Substitutions in a minibinder against a bacterial DUF1330 domain-containing protein

Target, the DUF1330 domain-containing protein: MTLVVILTVRCEALDAFRAYERKAAAVMARYGGAIERTVVTAPDGAGLTLKEIHLVTFPDEQAFSAYRGDAELGEVAHLRGASVVHTEILRGEEGPDYHVAPV

Starting binder: GKVTFERFKVEKGDISIELDMYIGLDPVLVVFTDQNGKEFSLNVDTSDENLEEELKDLIEENKGLLSEEVIEFMYENLDKFVKIIEKVKKR

Backbone model:
């Protein structure tokens, strides 16, 4: 199972967000999950928020649901609450490989 | 510290809001997720007495994220969300 996770993050709390995400990545691993790739955007026009886009994998929906209820994740939930404005989760599968070697 | 986790779902047909609640730290973190994977959260202090107004403010802040049908569903069920969250605040 592949998730596209789009997090809107407060720029002033970026350090807290990254501390949360480091812990979240470690917790995910216990459920077979991984953050495969991350993208960070420039701040918005007001300089108040930015987005991080994470490509996340889990074995199945049950594993993802169980991860979100993990007590160690709960211990750092306040860091998420301080830093993340909102999140968008797109559920999907790995798509076709469109890679073409440079000419 | 010990943190407990509670999950509740309020739904009508194809529209749903799931509440993931992280309890044992003050404030309690409540994460709302709609059926389209849109998430937003609220920090709830044990001393909060204006939870209904905080929920209304939260919905208004997230209008750009949420569909009109989800917004209407949340307003129609404010009392249920308040009851669920108040239950977990109780000592």
């Amino acid at each position: 199972m592949t998730l596209v996770v789009i997090l809107t993050v407060r720029c002033e709390a970026l350090d807290a967000f990254r501390a949360y995400e480091r812990k979240a990545a470690a917790v995910m691993a216990r459920y077979g999950g991984a953050i495969e790739r991350t993208v960070v955007t420039a701040p918005d026009g007001a300089g108040l928020t930015l987005k991080e886009i994470h490509l996340v994998t889990f074995p199945d929906e049950q594993a993802f649901s169980a991860y979100r209820g993990d007590a160690e994740l709960g211990e750092v939930a306040h860091l998420r609450g301080a830093s993340v404005v909102h999140t968008e989760i797109l559920r999907g599968e790995e798509g076709p490989d469109y890679h073409v070697a440079p000419v | 510290g010990k943190v407990t986790f509670e999950r509740f779902k309020v739904e009508k047909g194809d529209i749903s809001i799931e509440l993931d609640m992280y309890i044992g730290l003050d404030p309690v973190l409540v994460v709302f997720t709609d059926q389209n994977g849109k998430e937003f959260s609220l920090n709830v202090d044990t001393s909060d007495e204006n939870l209904e107004e905080e929920l209304k403010d939260l919905i208004e802040e997230n209008k750009g994220l949420l569909s009109e049908e989800v917004i209407e569903f949340m307003y129609e069920n404010l009392d249920k969300f308040v009851k669920i969250i108040e239950k977990v605040k109780k000592r």

Nothing here is measured in the laboratory; all structures and binding outcomes are computed predictions.

1. With Y to L at position 22 and F to K at position 40, the binder is expected to bind less tightly. In the starting binder, Y22 on strand 2 hydrogen bonds to the backbone of target R68 and rests against target G74 and A77, while F40 on strand 4 only grazes target V85 and H86. The mutant cannot be placed reliably on the target, so its contacts are unknown. Losing the tyrosine's ring and hydroxyl is a plausible cost, though the lysine may contribute. The starting design remains the incumbent, the best so far and the parent of the next mutant.

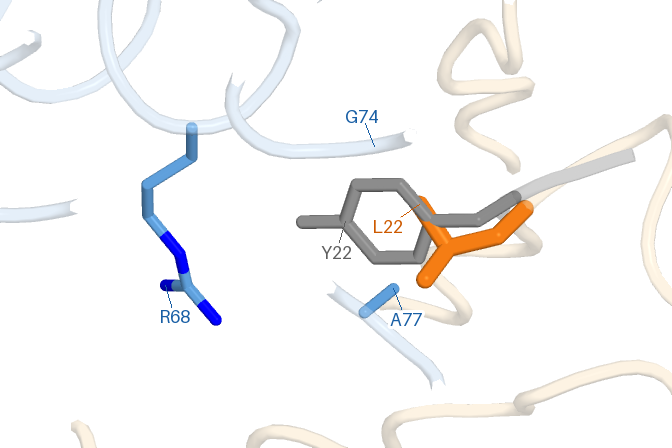
Y to L at position 22, overlaid on the earlier pose, with the old side chain gray, the new one orange and target R68, G74 and A77 blue. These views use one predicted model apiece and draw its polar contacts as dashes; the text goes by what most predictions agree on, which may be fewer bonds.

2. V to F at position 31 and L to H at position 65 yield a far tighter predicted binder. On strand 3, the binder's V31 hardly reaches target R68 and R80, whereas F31 lies against R80, and aromatic rings generally pair well with arginine. The binder's loop residue H65 keeps the leucine's contact with target H86 and adds hydrogen bonds to it and to the backbone of target T87. Binder L29 also gains contact with target H78. Either substitution could drive the gain, and both carry forward in the new incumbent.

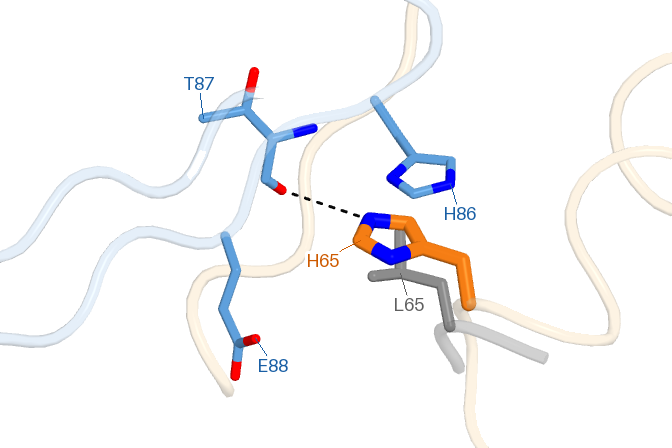
L to H at position 65, with target H86, T87 and E88.

3. Relative to the incumbent, K to Q at position 38 and H to S at position 65 make the modelled interaction much weaker. On the binder's strand 4, Q38 trades the lysine's salt bridge with target E88 for hydrogen bonds to target H86 and E88. Binder S65 still touches target H86 but makes none of the histidine's hydrogen bonds. Serine may be too small to replace a ring, although the two effects cannot be separated.

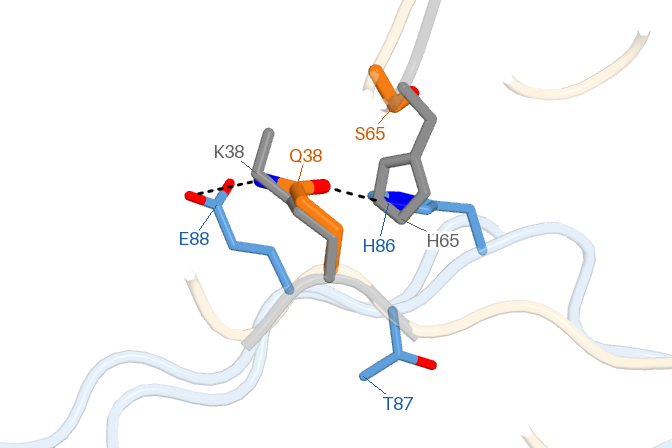
K to Q at position 38 and H to S at position 65, with target H86, T87 and E88.

4. The binder bearing R to M at position 7 and K to T at position 38 is predicted to underperform the incumbent by a wide margin. Binder R7, on strand 1, hydrogen bonds to the side chain and backbone of target S65, and binder K38 pairs with target E88. Neither replacement holds a stable contact, perhaps for lack of a long side chain with a polar tip. The salt bridge from binder E39 to target R68 also disappears, as does the bond from binder H65 to target T87.

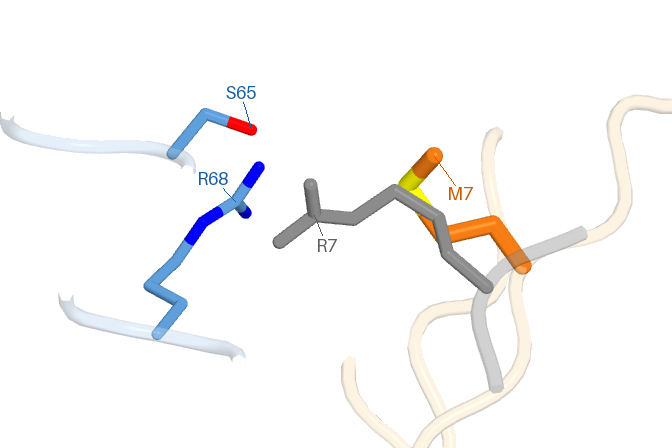
R to M at position 7, with target S65 and R68.

5. For the mutant with F to M at position 5 and L to I at position 25, we'd expect binding to be much weaker than the incumbent's. Binder F5, on strand 1, sits against target R68 and G69, which methionine only brushes. The binder's loop residue 25 is peripheral with either side chain. The lost ring is the likelier cause, since glycine leaves exposed backbone that a flat side chain can cover.

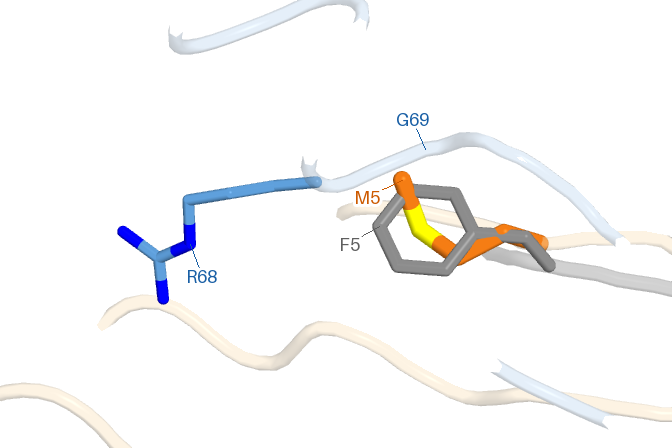
F to M at position 5, with target R68 and G69.

6. R to Q at position 7 and H to N at position 65 are flagged for a large predicted affinity loss. Binder Q7 scarcely reaches target S65, to which the arginine hydrogen bonds. Binder N65 stays against target H86 but loses the bonds to it and to target T87. Both replacements are polar, which suggests that polarity is not enough without suitable reach and shape.

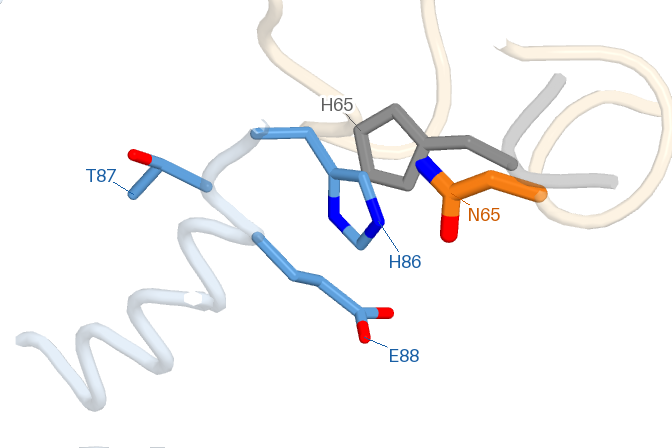
H to N at position 65, with target H86, T87 and E88.

7. With F to V at position 31 and S to V at position 41, the binder is expected to bind far less tightly. Binder V31 still contacts target R80, and residue 41 on strand 4 only skims the target around G81 and V84, before and after. Binder L29 loses target H78, and gains elsewhere, including a hydrogen bond from binder T33 to target R68, do not compensate. Together with mutant 2, this points to a benefit from the ring at position 31, without isolating it.

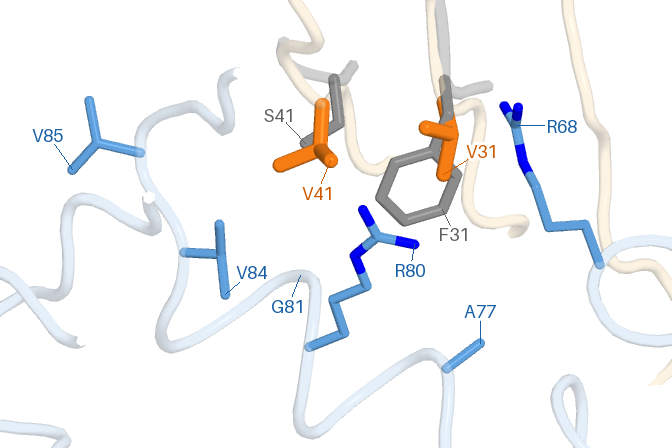
F to V at position 31 and S to V at position 41, with target R68, A77, R80, G81, V84 and V85.

8. F to S at position 5 and L to M at position 25 yield a far looser predicted binder. Binder S5 gives up the phenylalanine's packing against target R68 and G69, while M25 is as marginal as the leucine. Binder R7 also loses its bond to the backbone of target S65, and binder L29 leaves target H78. As in mutant 5, the ring may be needed both to cover the target's helix and to position nearby side chains.

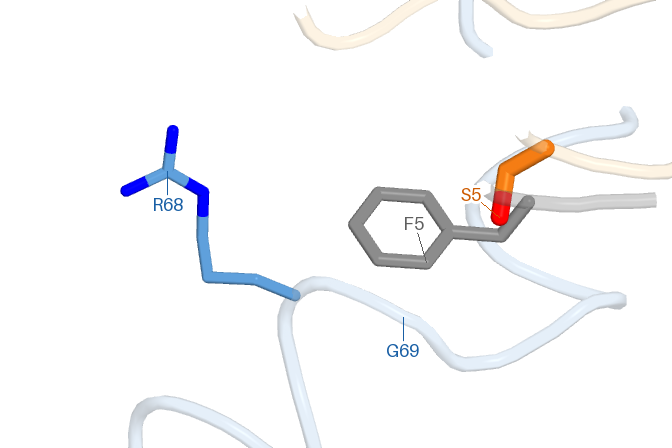
F to S at position 5, with target R68 and G69.

9. Relative to the incumbent, E to S at position 39 and N to K at position 62 make the computed interaction weaker. Binder E39, on strand 4, forms salt bridges with target R68 and R80 and pairs backbone to backbone with target T87. Serine has no charge to offer, and in a shifted pose its backbone pairs with target I89 instead. Binder Y22 also leaves target G74 and A77. On helix 1, where binder N62 only grazes target H86, K62 forms a salt bridge with target E88, apparently too little to offset these losses.

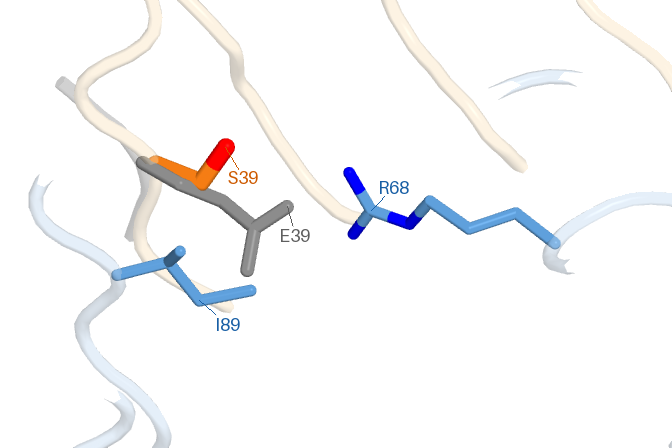
E to S at position 39, with the old binder overlaid on the new pose and target R68 and I89 drawn.

10. The binder bearing V to I at position 3 and K to E at position 38 is predicted to fall far short of the incumbent. The binder's loop residue 3 rests on target G74 and E75 either way. Binder E38 gains a hydrogen bond to target H86 but puts a negative charge beside target E88, the lysine's former partner. Repulsion is a likely explanation, perhaps compounded by the lost bond from binder H65 to target T87.

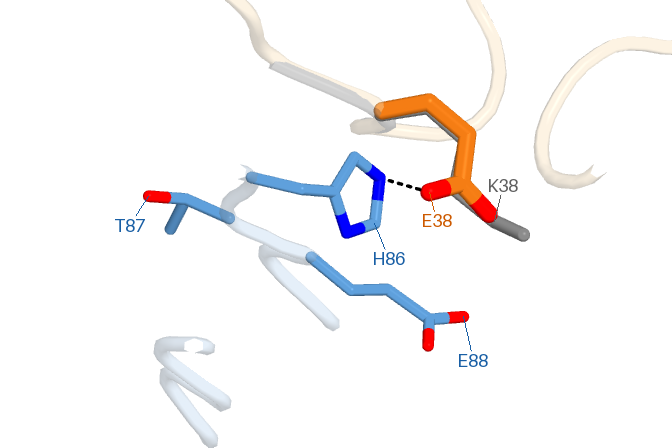
K to E at position 38, with target H86, T87 and E88.

11. For the mutant with R to N at position 7 and E to Y at position 39, we'd expect much weaker binding than the incumbent's. Binder N7 loses hold of target S65. Binder Y39 gives up the salt bridges to target R68 and R80, bonding instead to target E61 and the backbone of target I89. The pose moves, and binder G37 loses its own backbone bond to I89. Both mutants at position 39 shift the pose, suggesting that the glutamate helps align the paired strands.

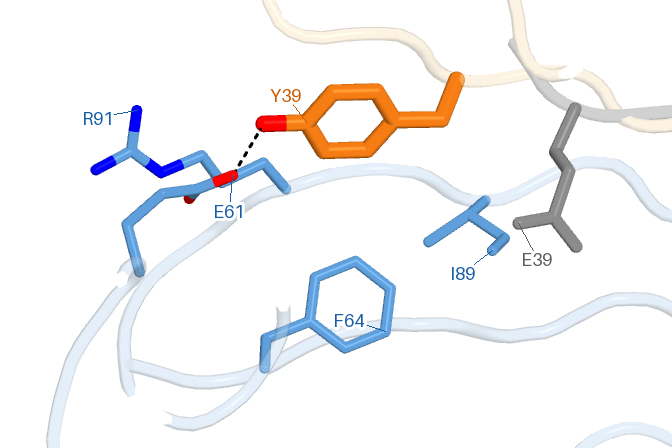
E to Y at position 39, with the old binder overlaid on the new pose and target E61, F64, I89 and R91 drawn.

12. G to H at position 37 and N to L at position 43 are flagged for a large drop in computed affinity. On the binder's strand 4, H37 keeps the glycine's backbone bond to target I89, packs against target I89 and R91, and hydrogen bonds to R91. Binder L43 meets target A77, H78 and G81, where the asparagine has no lasting contact. These additions do not explain the result. The cost may lie elsewhere, as binder R7 loses its bond to the backbone of target S65, binder L29 leaves target H78, and binder K38 loses its salt bridge.

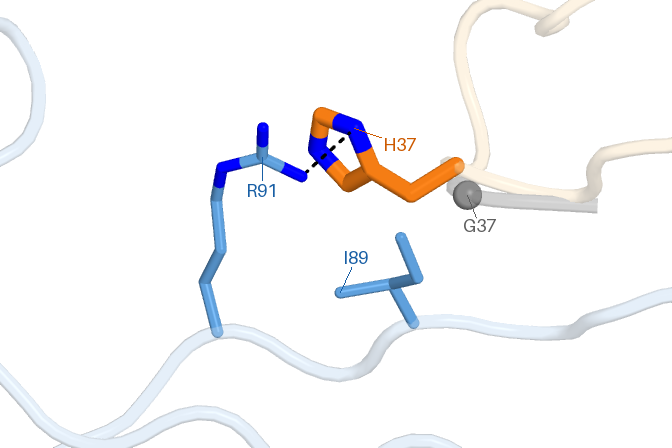
G to H at position 37, with target I89 and R91.

13. With K to N at position 38 and H to Q at position 65, the binder is expected to bind far less tightly. The substitutions remove the positive charge facing target E88 and the ring lying against target H86. No reliable placement emerges for this mutant, so a weakened grip on that target strand is only an inference from the old contacts.

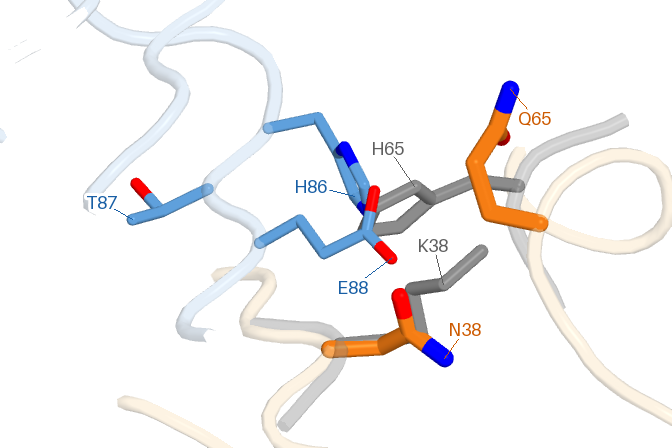
K to N at position 38 and H to Q at position 65, with target H86, T87 and E88.

14. F to I at position 31 and S to T at position 41 yield a much looser binder in the predictions. Binder I31 still meets target R80, and T41, like the serine, makes only glancing contact. Binder N43 gains a bond to the backbone of target G81, but binder L29 again loses target H78. The resemblance to mutant 7 suggests that a branched aliphatic group replaces the ring poorly, though both mutants also put a branched residue at position 41.

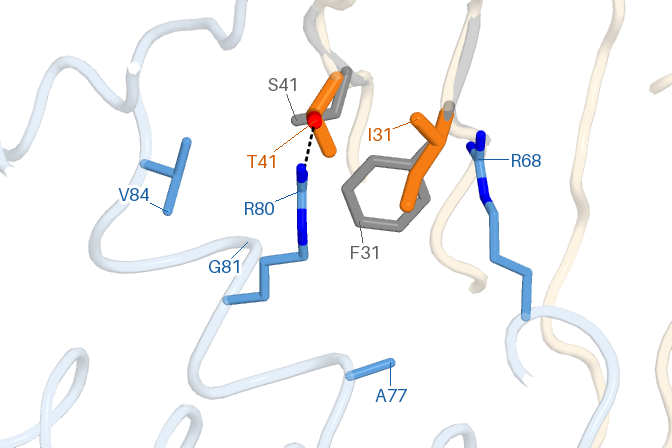
F to I at position 31 and S to T at position 41, with target R68, A77, R80, G81 and V84.

15. Relative to the incumbent, L to I at position 25 and L to V at position 29 make the predicted interaction stronger. On the binder's strand 3, L29 rests on target H78, whereas V29 contacts both A77 and H78. Binder I25 remains peripheral, just brushing target G74. The shorter valine may fit more snugly against this target helix, though its effect is not isolated. Both substitutions carry forward in the new incumbent.

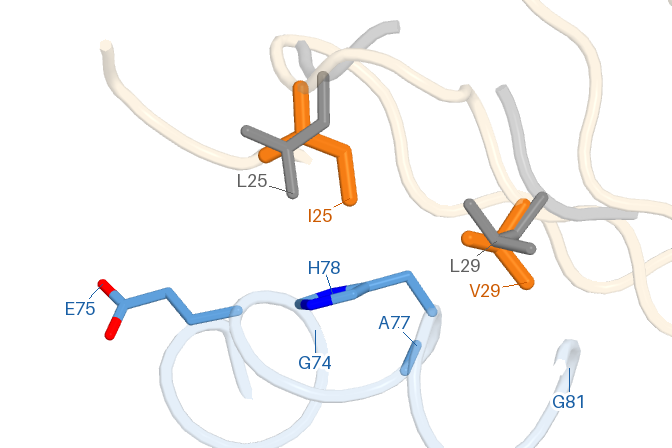
L to V at position 29 and L to I at position 25, with target G74, E75, A77, H78 and G81.

16. The binder bearing N to K at position 62 and H to F at position 65 is predicted to outperform the incumbent. Binder K62 hydrogen bonds to the backbone of target V85, which the asparagine hardly reaches. Binder F65 stays against target H86 without the histidine's hydrogen bonds, and binder K38 loses its salt bridge with target E88. An aromatic ring may therefore matter more than hydrogen bonding at position 65, or the new lysine may outweigh the losses. This mutant becomes the incumbent.

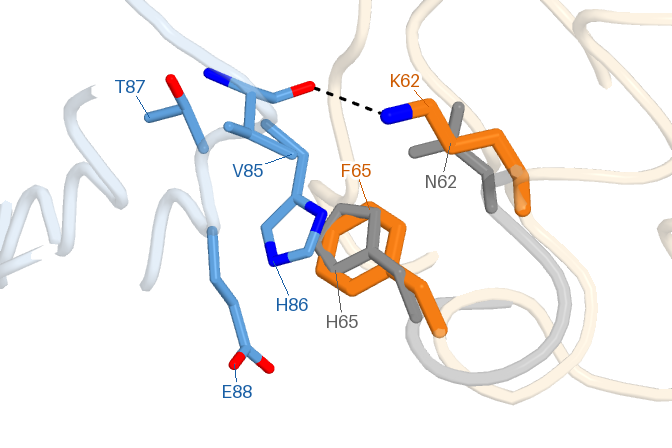
H to F at position 65 and N to K at position 62, with target V85, H86, T87 and E88.

17. For the mutant with Y to E at position 22 and V to G at position 29, we'd expect binding to be far weaker than the incumbent's. Binder Y22 bonds to the backbone of target R68 and, together with binder V29, covers target R68, G74, A77 and H78. The mutant has no trustworthy pose. A charge in place of the ring and no side chain in place of the valine probably strip away much of this nonpolar packing.

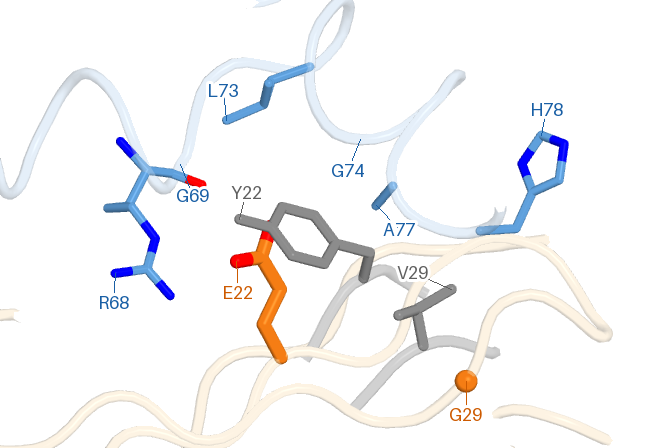
Y to E at position 22 and V to G at position 29, overlaid on the earlier pose, with target R68, G69, L73, G74, A77 and H78.

18. K to N at position 38 and N to H at position 43 leave predicted affinity about the same. Binder N38 only skims target T87 and E88, but in this incumbent the lysine touches E88 without a salt bridge, so there may be little to lose. Binder H43 keeps the contact with target G81 and trades a bond to the backbone of target H78 for packing against target H78 and A82. The substitutions may each be neutral or may cancel, and neither is kept.

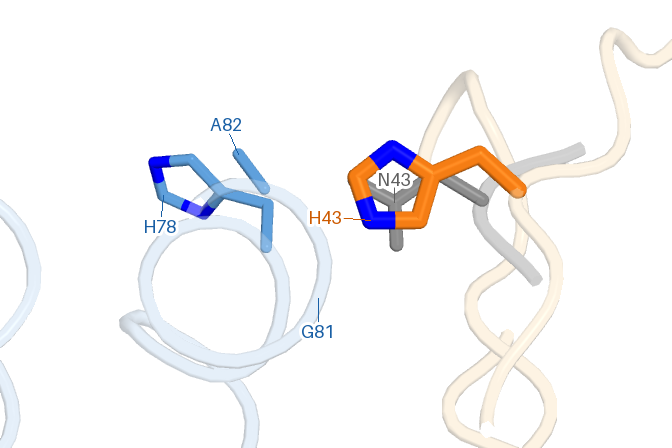
N to H at position 43, with target H78, G81 and A82.

The best design overall is mutant 16, predicted to bind far better than the start. It carries L to I at position 25, L to V at position 29, V to F at position 31, N to K at position 62 and L to F at position 65.

Final binder: GKVTFERFKVEKGDISIELDMYIGIDPVVVFFTDQNGKEFSLNVDTSDENLEEELKDLIEEKKGFLSEEVIEFMYENLDKFVKIIEKVKKR

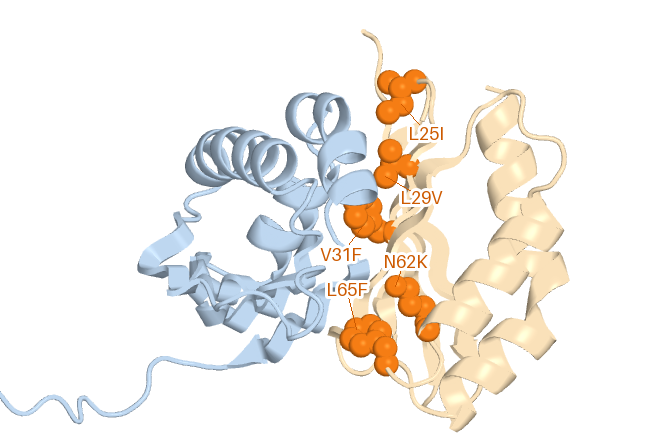
The whole final complex, with the target pale blue, the binder pale orange and side chains that differ from the start as orange spheres.

Against the target's helices, the predictions favor aromatic side chains: binder F5 on target R68 and G69, binder Y22 on target R68, G74 and A77, and binder F31 on target R80. Beside them, a compact valine at binder position 29 suits target A77 and H78. The favored designs also meet the target's arginines with acids, binder D20 pairing with R68 and binder E39 with both R68 and R80, and keep the long binder R7 to reach target S65.

Along the target's strand, the predictions favor backbone pairing from binder G37 and E39 to target I89 and T87, a ring at binder position 65 against target H86, and a lysine at binder position 62 reaching the backbone of target V85. They disfavor removing the rings, replacing binder E39 or R7, and placing an acid at binder position 38 next to target E88. Enlarging binder residues 37 and 43 together also fares poorly, despite the added contact. Because every mutant carries paired substitutions, each preference at a single position remains an inference.